Fitting a nanobody to an acidic face of glycine cleavage system H protein

This site on the glycine cleavage system H protein from Acholeplasmataceae poses a mixed chemical problem. Its largely helical surface sets phenylalanine, leucine and methionine side chains among acidic ones, so a binder has to cover nonpolar patches without leaving nearby carboxylates short of water or a partner. All the structures and binding outcomes described here were computed, not measured.

Target sequence: MKKFHKNHLWIKIEGNTAKVGLTSFKLADIGALNFLDLPEEGTRVLKDEGFGSYESTKTTGTFISPVSGVITKVNKDILDNPSSYDMMASEEAILELSDINLDEVNELLTEEEYEAYLENIEH

Starting nanobody: QVQLQESGGGLVQPGGSLRLSCAASGDFSSVKAVGWYRQAPGHQRELVAVKLSKLPASYTESVKGRFTISRDNARKMVYLQMNSLKPEDTAVYYCNARLSYLLGTSADKYNYWGQGTQVTVSS

Computed backbone of the complex, before any changes:
């Protein structure tokens, strides 16, 4: 099951585990990534709180978690080569979570709701 | 529904230029992303260039600085200007239009394709 957050992260949920990445819209909007700073595996993240940061050719920003959980995996290939993570690679996850709060998943946007949100901010 | 028809392919010498055109019919105003893909014999189809909404275009590394995608809403056209052509650019080029702001999703029902146009760069 795939869900979206207004901060432009997608989350793929399977049971109480999940993969998290940036949407193609976000990747197109920020431009080429120079650097990502993500927490160590084992770190607990909280819904709607900052957990990491990025720097791109165009801007800097903070990653906001779509759900609470524990980081079980960080994508080392992306950390080692951030510029490879562009809108064409948007299906790649930046990290994986376990022990996610399933009640928080219900507050996330469906694909249709996220598309409607994007339509509003583009107009 | 959107229907796409490519033109402008052909035979060109290395270092030459071609401009591919893609004529759209139907509801082009609903198209959120336009793109060009290519497929060489024995290779998978690859995304070459994509323009999402009003955001800057993105290009595969091998064509950056040489290719330019553009969109003309009044004429319902998508273009790919290809400069400094190389033999490795030889492929069938496909125009793509998406009703979604999201790339790399499983929402193929929002994807429309042309029939392709052959570009051959002879050495």
């Amino acid at each position: 099951m795939k869900k979206f957050h207004k901060n432009h992260l997608w989350i793929k949920i399977e049971g109480n585990t999940a993969k998290v990445g940036l949407t193609s819209f976000k990747l197109a909007d920020i431009g080429a990534l120079n650097f990502l700073d993500l927490p160590e595996e084992g770190t607990r993240v909280l819904k709607d709180e900052g957990f990491g940061s990025y720097e791109s050719t165009k801007t800097t920003g903070t990653f906001i978690s779509p759900v609470s959980g524990v980081i079980t995996k960080v994508n080392k290939d992306i950390l080692d080569n951030p510029s490879s993570y562009d809108m064409m690679a948007s299906e790649e996850a930046i990290l994986e979570l376990s022990d996610i709060n399933l009640d928080e998943v219900n507050e996330l946007l469906t694909e249709e709701e996220y598309e409607a949100y994007l339509e509003n901010i583009e107009h | 529904q959107v229907q796409l028809q490519e033109s402008g392919g052909g035979l060109v010498q290395p270092g030459g230029s071609l401009r591919l055109s893609c004529a759209a019919s139907g509801d082009f105003s609903s198209v959120k992303a336009v793109g060009w893909y290519r497929q060489a014999p024995g290779h998978q189809r690859e995304l070459v260039a994509v323009k999402l909404s009003k955001l800057p275009a993105s290009y595969t590394e091998s064509v950056k600085g040489r290719f330019t995608i553009s969109r003309d809403n009044a004429r319902k056209m998508v273009y790919l200007q290809m400069n400094s052509l190389k033999p490795e650019d030889t492929a069938v080029y496909y125009c793509n239009a998406r009703l979604s702001y999201l790339l790399g999703t499983s929402a193929d029902k929002y994807n429309y394709w042309g029939q392709g146009t052959q570009v051959t760069v002879s050495s």

Numbering runs sequentially along each chain, without an antibody numbering scheme. In the starting model, the nanobody's CDR3 lay against target S24 and the helix spanning E111 to E122, while CDR2 covered target F25, A28, D29 and M87. CDR1 supplied a salt bridge, and framework L47 rested on target M88. Every substitution below was made in the nanobody.

The first trial was L102->I in CDR3, where leucine lay against target F4, E111, Y114 and E115. The result was a predicted loss. Isoleucine kept three of those partners but missed E115, and the pose shifted. Branching closer to the backbone probably suited this spot less well, so the starting design remained the running best.

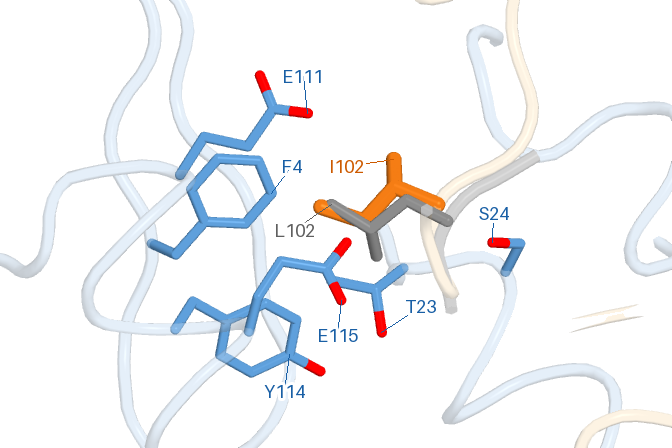
L102->I near target F4, E111, Y114 and E115, with the old side chain gray, the new one orange and target residues blue. The close-ups each come from a single predicted structure, whose polar contacts are dashed; the discussion ignores those that don't recur across predictions.

Next came P56->I + T105->S. The CDR2 proline only grazed target A28 and M87, as the CDR3 threonine did target E91 and E111. The pair was predicted to boost binding and became the running best. I56 settled onto target F25, A28 and D29, taking over from the nanobody's L55, and S105 hydrogen-bonded to target E111. Either better nonpolar coverage or the new bond could have helped, and the trial did not separate them.

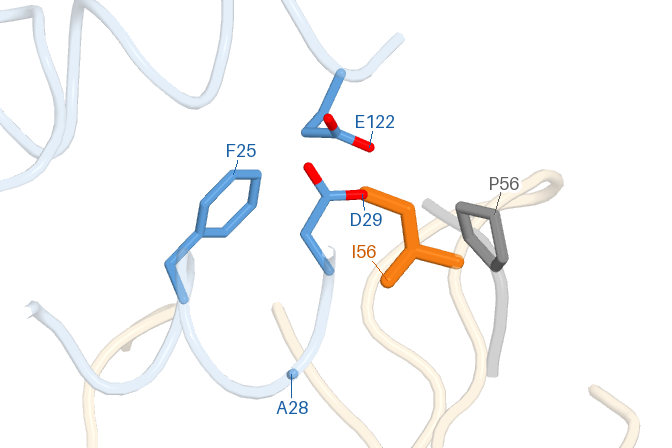
P56->I beside target F25, A28 and D29, with the old binder overlaid on the new pose.

K32->E + L102->M changed the CDR1 lysine that formed a salt bridge with target E119 and the leucine that now touched target F4, Y114 and E115. A large predicted loss followed, and no reliable pose emerged. Putting a carboxylate opposite a glutamate was a likely cause, although the more flexible methionine may have contributed.

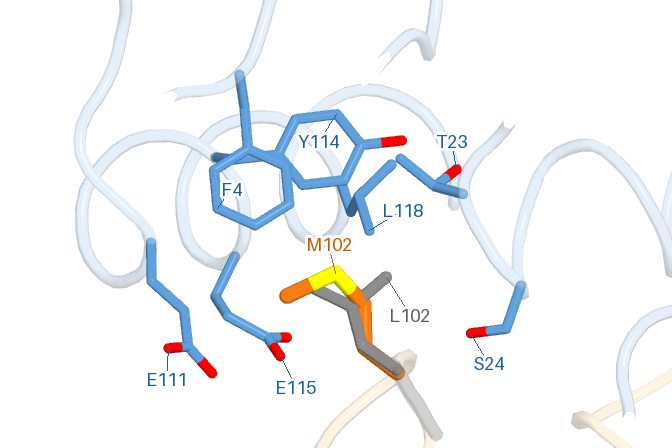
L102->M among target F4, Y114, E115 and L118.

Y101->R replaced a CDR3 tyrosine that lay against target L118 and E119, hydrogen-bonded to E119, and reached target E115 through its backbone. This was predicted to diminish binding. Arginine formed a salt bridge with E119 and touched target F25 and L118, but the backbone bond disappeared. The added charge apparently could not make up for the ring and that bond.

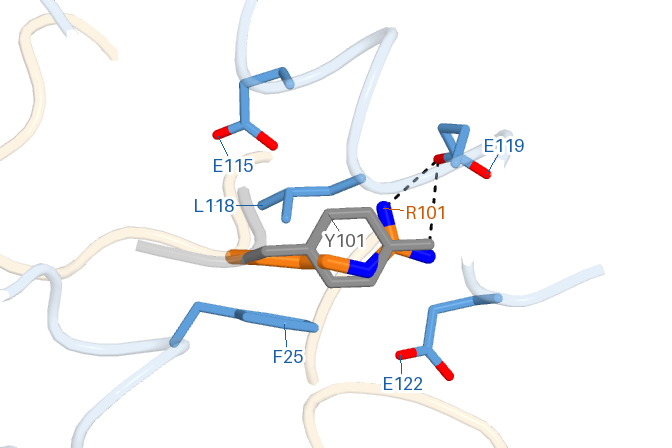
Y101->R with target F25, E115, L118 and E119.

L103->A shortened a CDR3 residue whose side chain met target S24 and M87 and whose backbone bonded to S24. The model gave a predicted loss. Alanine preserved the bond but gave up the packing, and nanobody L47 lost touch with target M88. New contacts elsewhere did not compensate, which suggested that nonpolar bulk was useful beside the methionines.

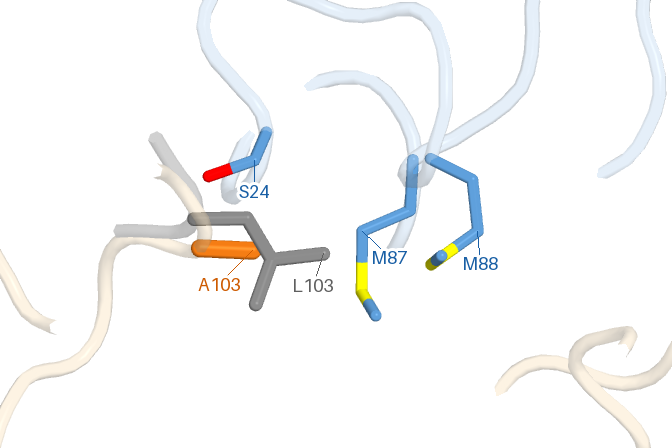
L103->A next to target S24, M87 and M88.

Y101->A removed the ring that covered target L118 and E119, along with its hydroxyl. Binding was predicted to diminish sharply, and the complex could not be placed with confidence. A methyl group was presumably too small to support CDR3 against this helix.

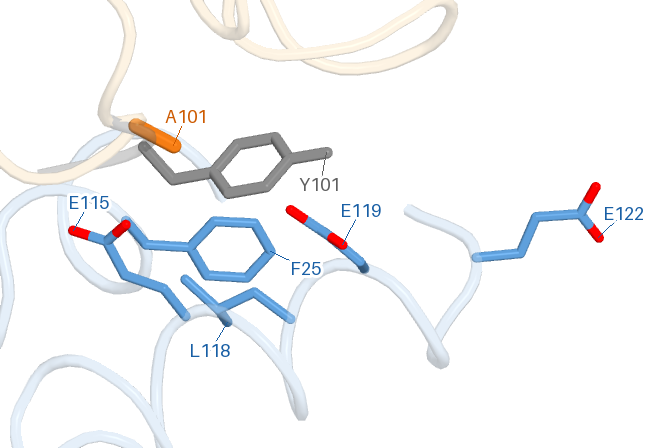
Y101->A facing target E115, L118 and E119.

Y101->L exchanged the same tyrosine, with its contacts to target E115, L118 and E119, for an aliphatic side chain. The outcome was a predicted loss, milder than with alanine. Leucine retained the backbone bond to E115 and the packing on L118 but made no contact with E119. Taken together, the three replacements suggested that bulk maintained the pose, while tyrosine best combined a broad surface with a polar tip.

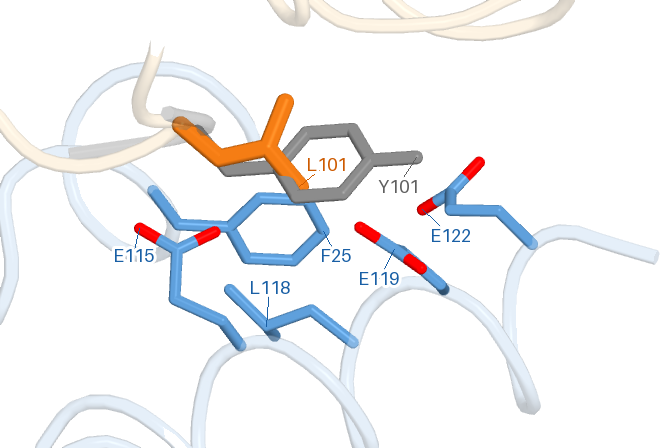
Y101->L alongside target E115, L118 and E119.

K32->R kept a positive charge at the salt bridge to target E119. Predicted binding was essentially unchanged, and lysine stayed in the running best. Arginine bridged to both E115 and E119 on the target, but the extra pairing may have been offset by the cost of stripping water from charged groups.

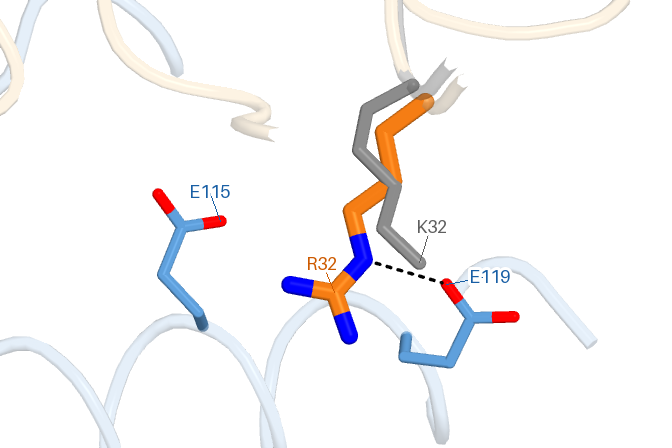
K32->R opposite target E115 and E119.

L102->P put proline in place of the leucine nestled against target F4, Y114 and E115. It brought a large predicted loss, with no dependable binding geometry. Proline has less reach and restricts the backbone, so it may have both vacated the patch and distorted CDR3.

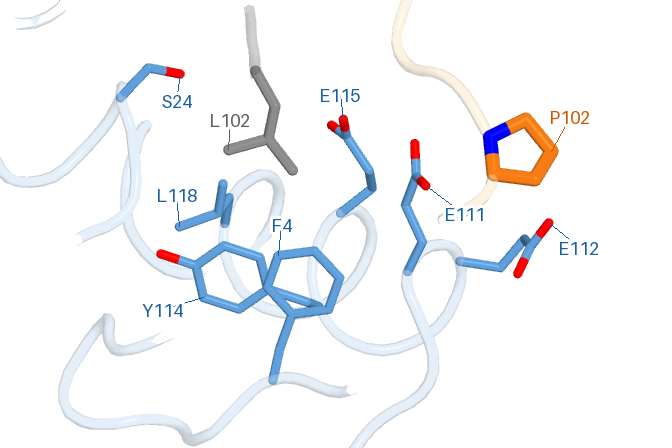
L102->P near target F4, Y114 and E115, with the variant overlaid on the earlier design's pose.

L52->Q + Y101->R altered a CDR2 leucine resting on target F25 together with the tyrosine at target E115, L118 and E119. The combination was predicted to diminish binding greatly and yielded no convincing pose. Since Y101->R alone had done less harm, the polar amide beside F25 probably added to the damage, at least in this pairing.

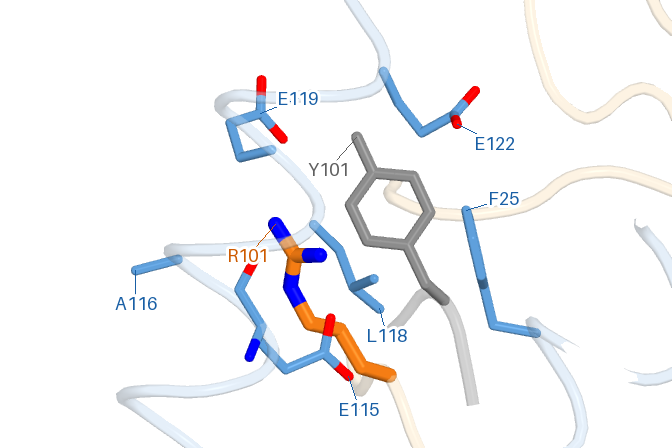
Y101->R near target F25, L118 and E119, with the variant superimposed on the earlier design's pose.

S53->Y + S105->H enlarged two serines, one in CDR2 hydrogen-bonded to target E122 and one in CDR3 bonded to target E111. This produced a predicted loss. Both bonds vanished, as Y53 found no stable partner and H105 leaned on target K2. The pose also moved, separating nanobody I56 from target F25. Small hydroxyl side chains seemed to fit better, though neither substitution could be blamed individually.

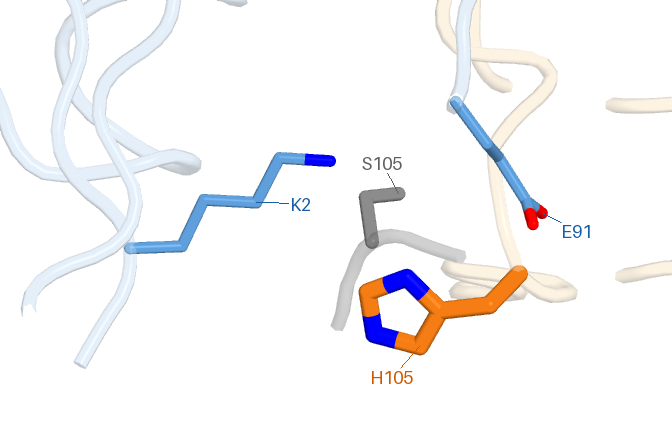
S105->H near target K2 and E91, with the old binder overlaid on the new pose.

L55->R changed a CDR2 leucine that had no lasting target contact in the running best. A predicted gain made this variant the new running best. Arginine formed salt bridges with target D29 and E122. Its long, positively charged side chain probably helped by reaching both carboxylates without sacrificing any existing packing.

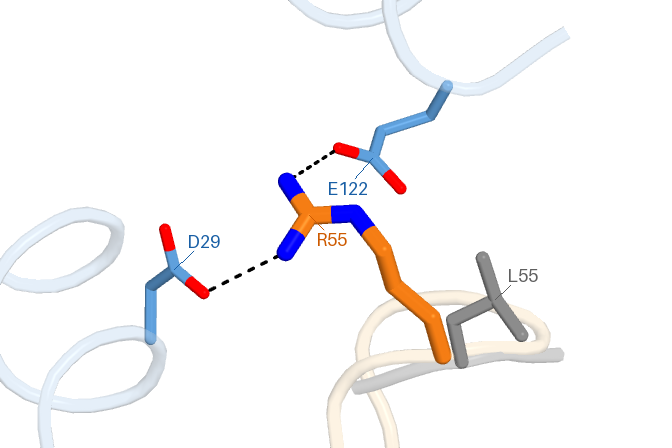
L55->R with target D29 and E122.

K54->P + G104->S involved a CDR2 lysine and a CDR3 glycine, neither in steady contact with the target. Predicted binding held about level, and the pair was not kept. Proline made no lasting contact, serine merely brushed target E91 and E111, and nanobody L103 lost a contact with target M88. Both positions appeared to tolerate these changes without adding much.

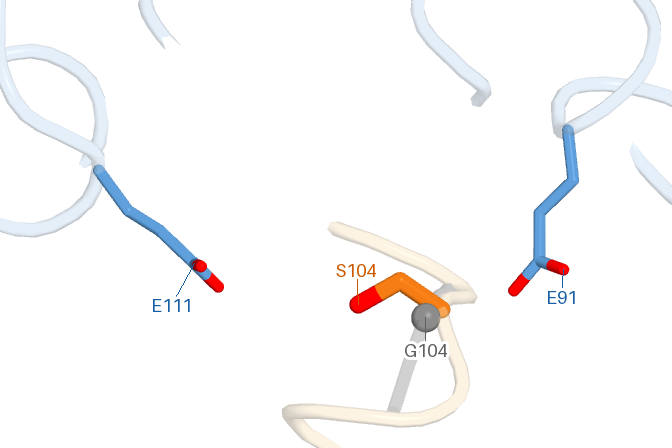
G104->S close to target E91 and E111.

I56->R + G104->S paired that glycine substitution with replacement of the isoleucine on target F25, A28 and D29. Binding was predicted to diminish. In a shifted pose, R56 touched target G31 without forming a salt bridge, while S104 bonded to target K2 and packed against E91. Nanobody S53 and Y101 lost their hydrogen bonds to target E122 and E119, respectively. Losing isoleucine's fit was the likelier cause, given that G104->S had been tolerated in another pairing.

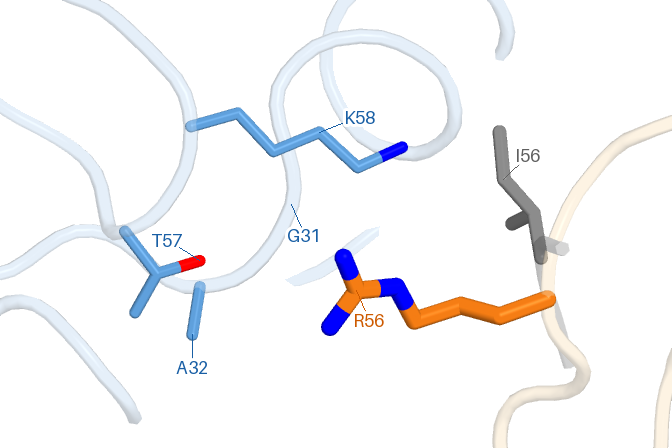
I56->R near target G31, A32, T57 and K58, with the old binder overlaid on the new pose.

R55->S + S58->N replaced the arginine bridging target D29 and E122 and a CDR2 serine touching target A28. The result was a predicted loss. S55 no longer held on to the target, whereas N58 bonded to the backbone of A28 and touched both it and target M87. The missing salt bridges probably outweighed those additions, in keeping with the earlier predicted gain from arginine alone.

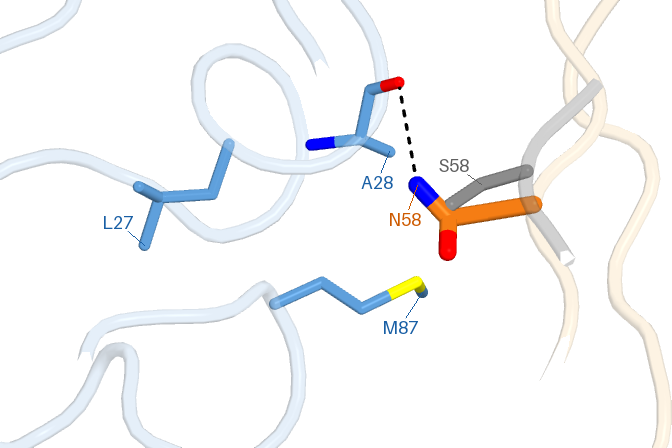
S58->N beside target L27, A28 and M87.

G104->S + Y110->D changed two CDR3 residues that lacked stable target contacts. There was no appreciable predicted change, so the running best stood. S104 hydrogen-bonded to target S90 and touched E91, while D110 stayed out of contact. Nanobody S106 lost a bond to target E111 and L103 lost target M88, so the variant seemed simply to trade contacts.

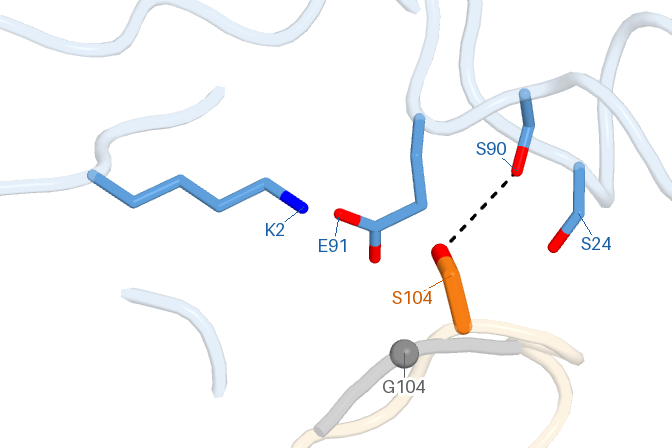
G104->S among target K2, S24, S90 and E91.

The best design overall carried L55->R + P56->I + T105->S. It showed a large predicted gain over the start, with moderate confidence in the modelled interface. In that model, the nanobody's bond to target E111 came from S106 rather than S105.

Final nanobody: QVQLQESGGGLVQPGGSLRLSCAASGDFSSVKAVGWYRQAPGHQRELVAVKLSKRIASYTESVKGRFTISRDNARKMVYLQMNSLKPEDTAVYYCNARLSYLLGSSADKYNYWGQGTQVTVSS

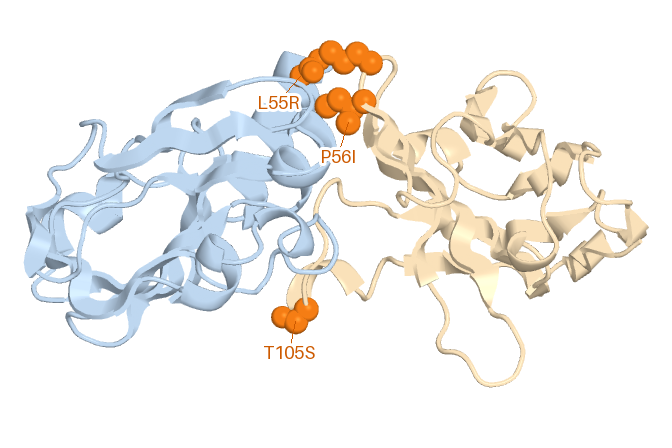
The final complex, with the target pale blue, the binder pale orange and the side chains that differ from the start as orange spheres.

For this target, the predictions favor a CDR3 core of tyrosine at 101 against target L118 and E119, leucine at 102 against F4 and Y114, and a bulky nonpolar residue at 103 beside M87 and M88. They also lean toward nonpolar side chains at nanobody positions 52 and 56 over target F25, and small hydroxyl residues at 53 and around 105, although that evidence came from paired substitutions. Positive charge is favored where it reaches carboxylates without displacing packing, with lysine or arginine at 32 for target E119 and arginine at 55 for D29 and E122. The predictions argue against shrinking 101 or 103, using isoleucine or proline at 102, and trading a well-fitted side chain for arginine merely because the surface is acidic. An acid at 32 is probably best avoided too.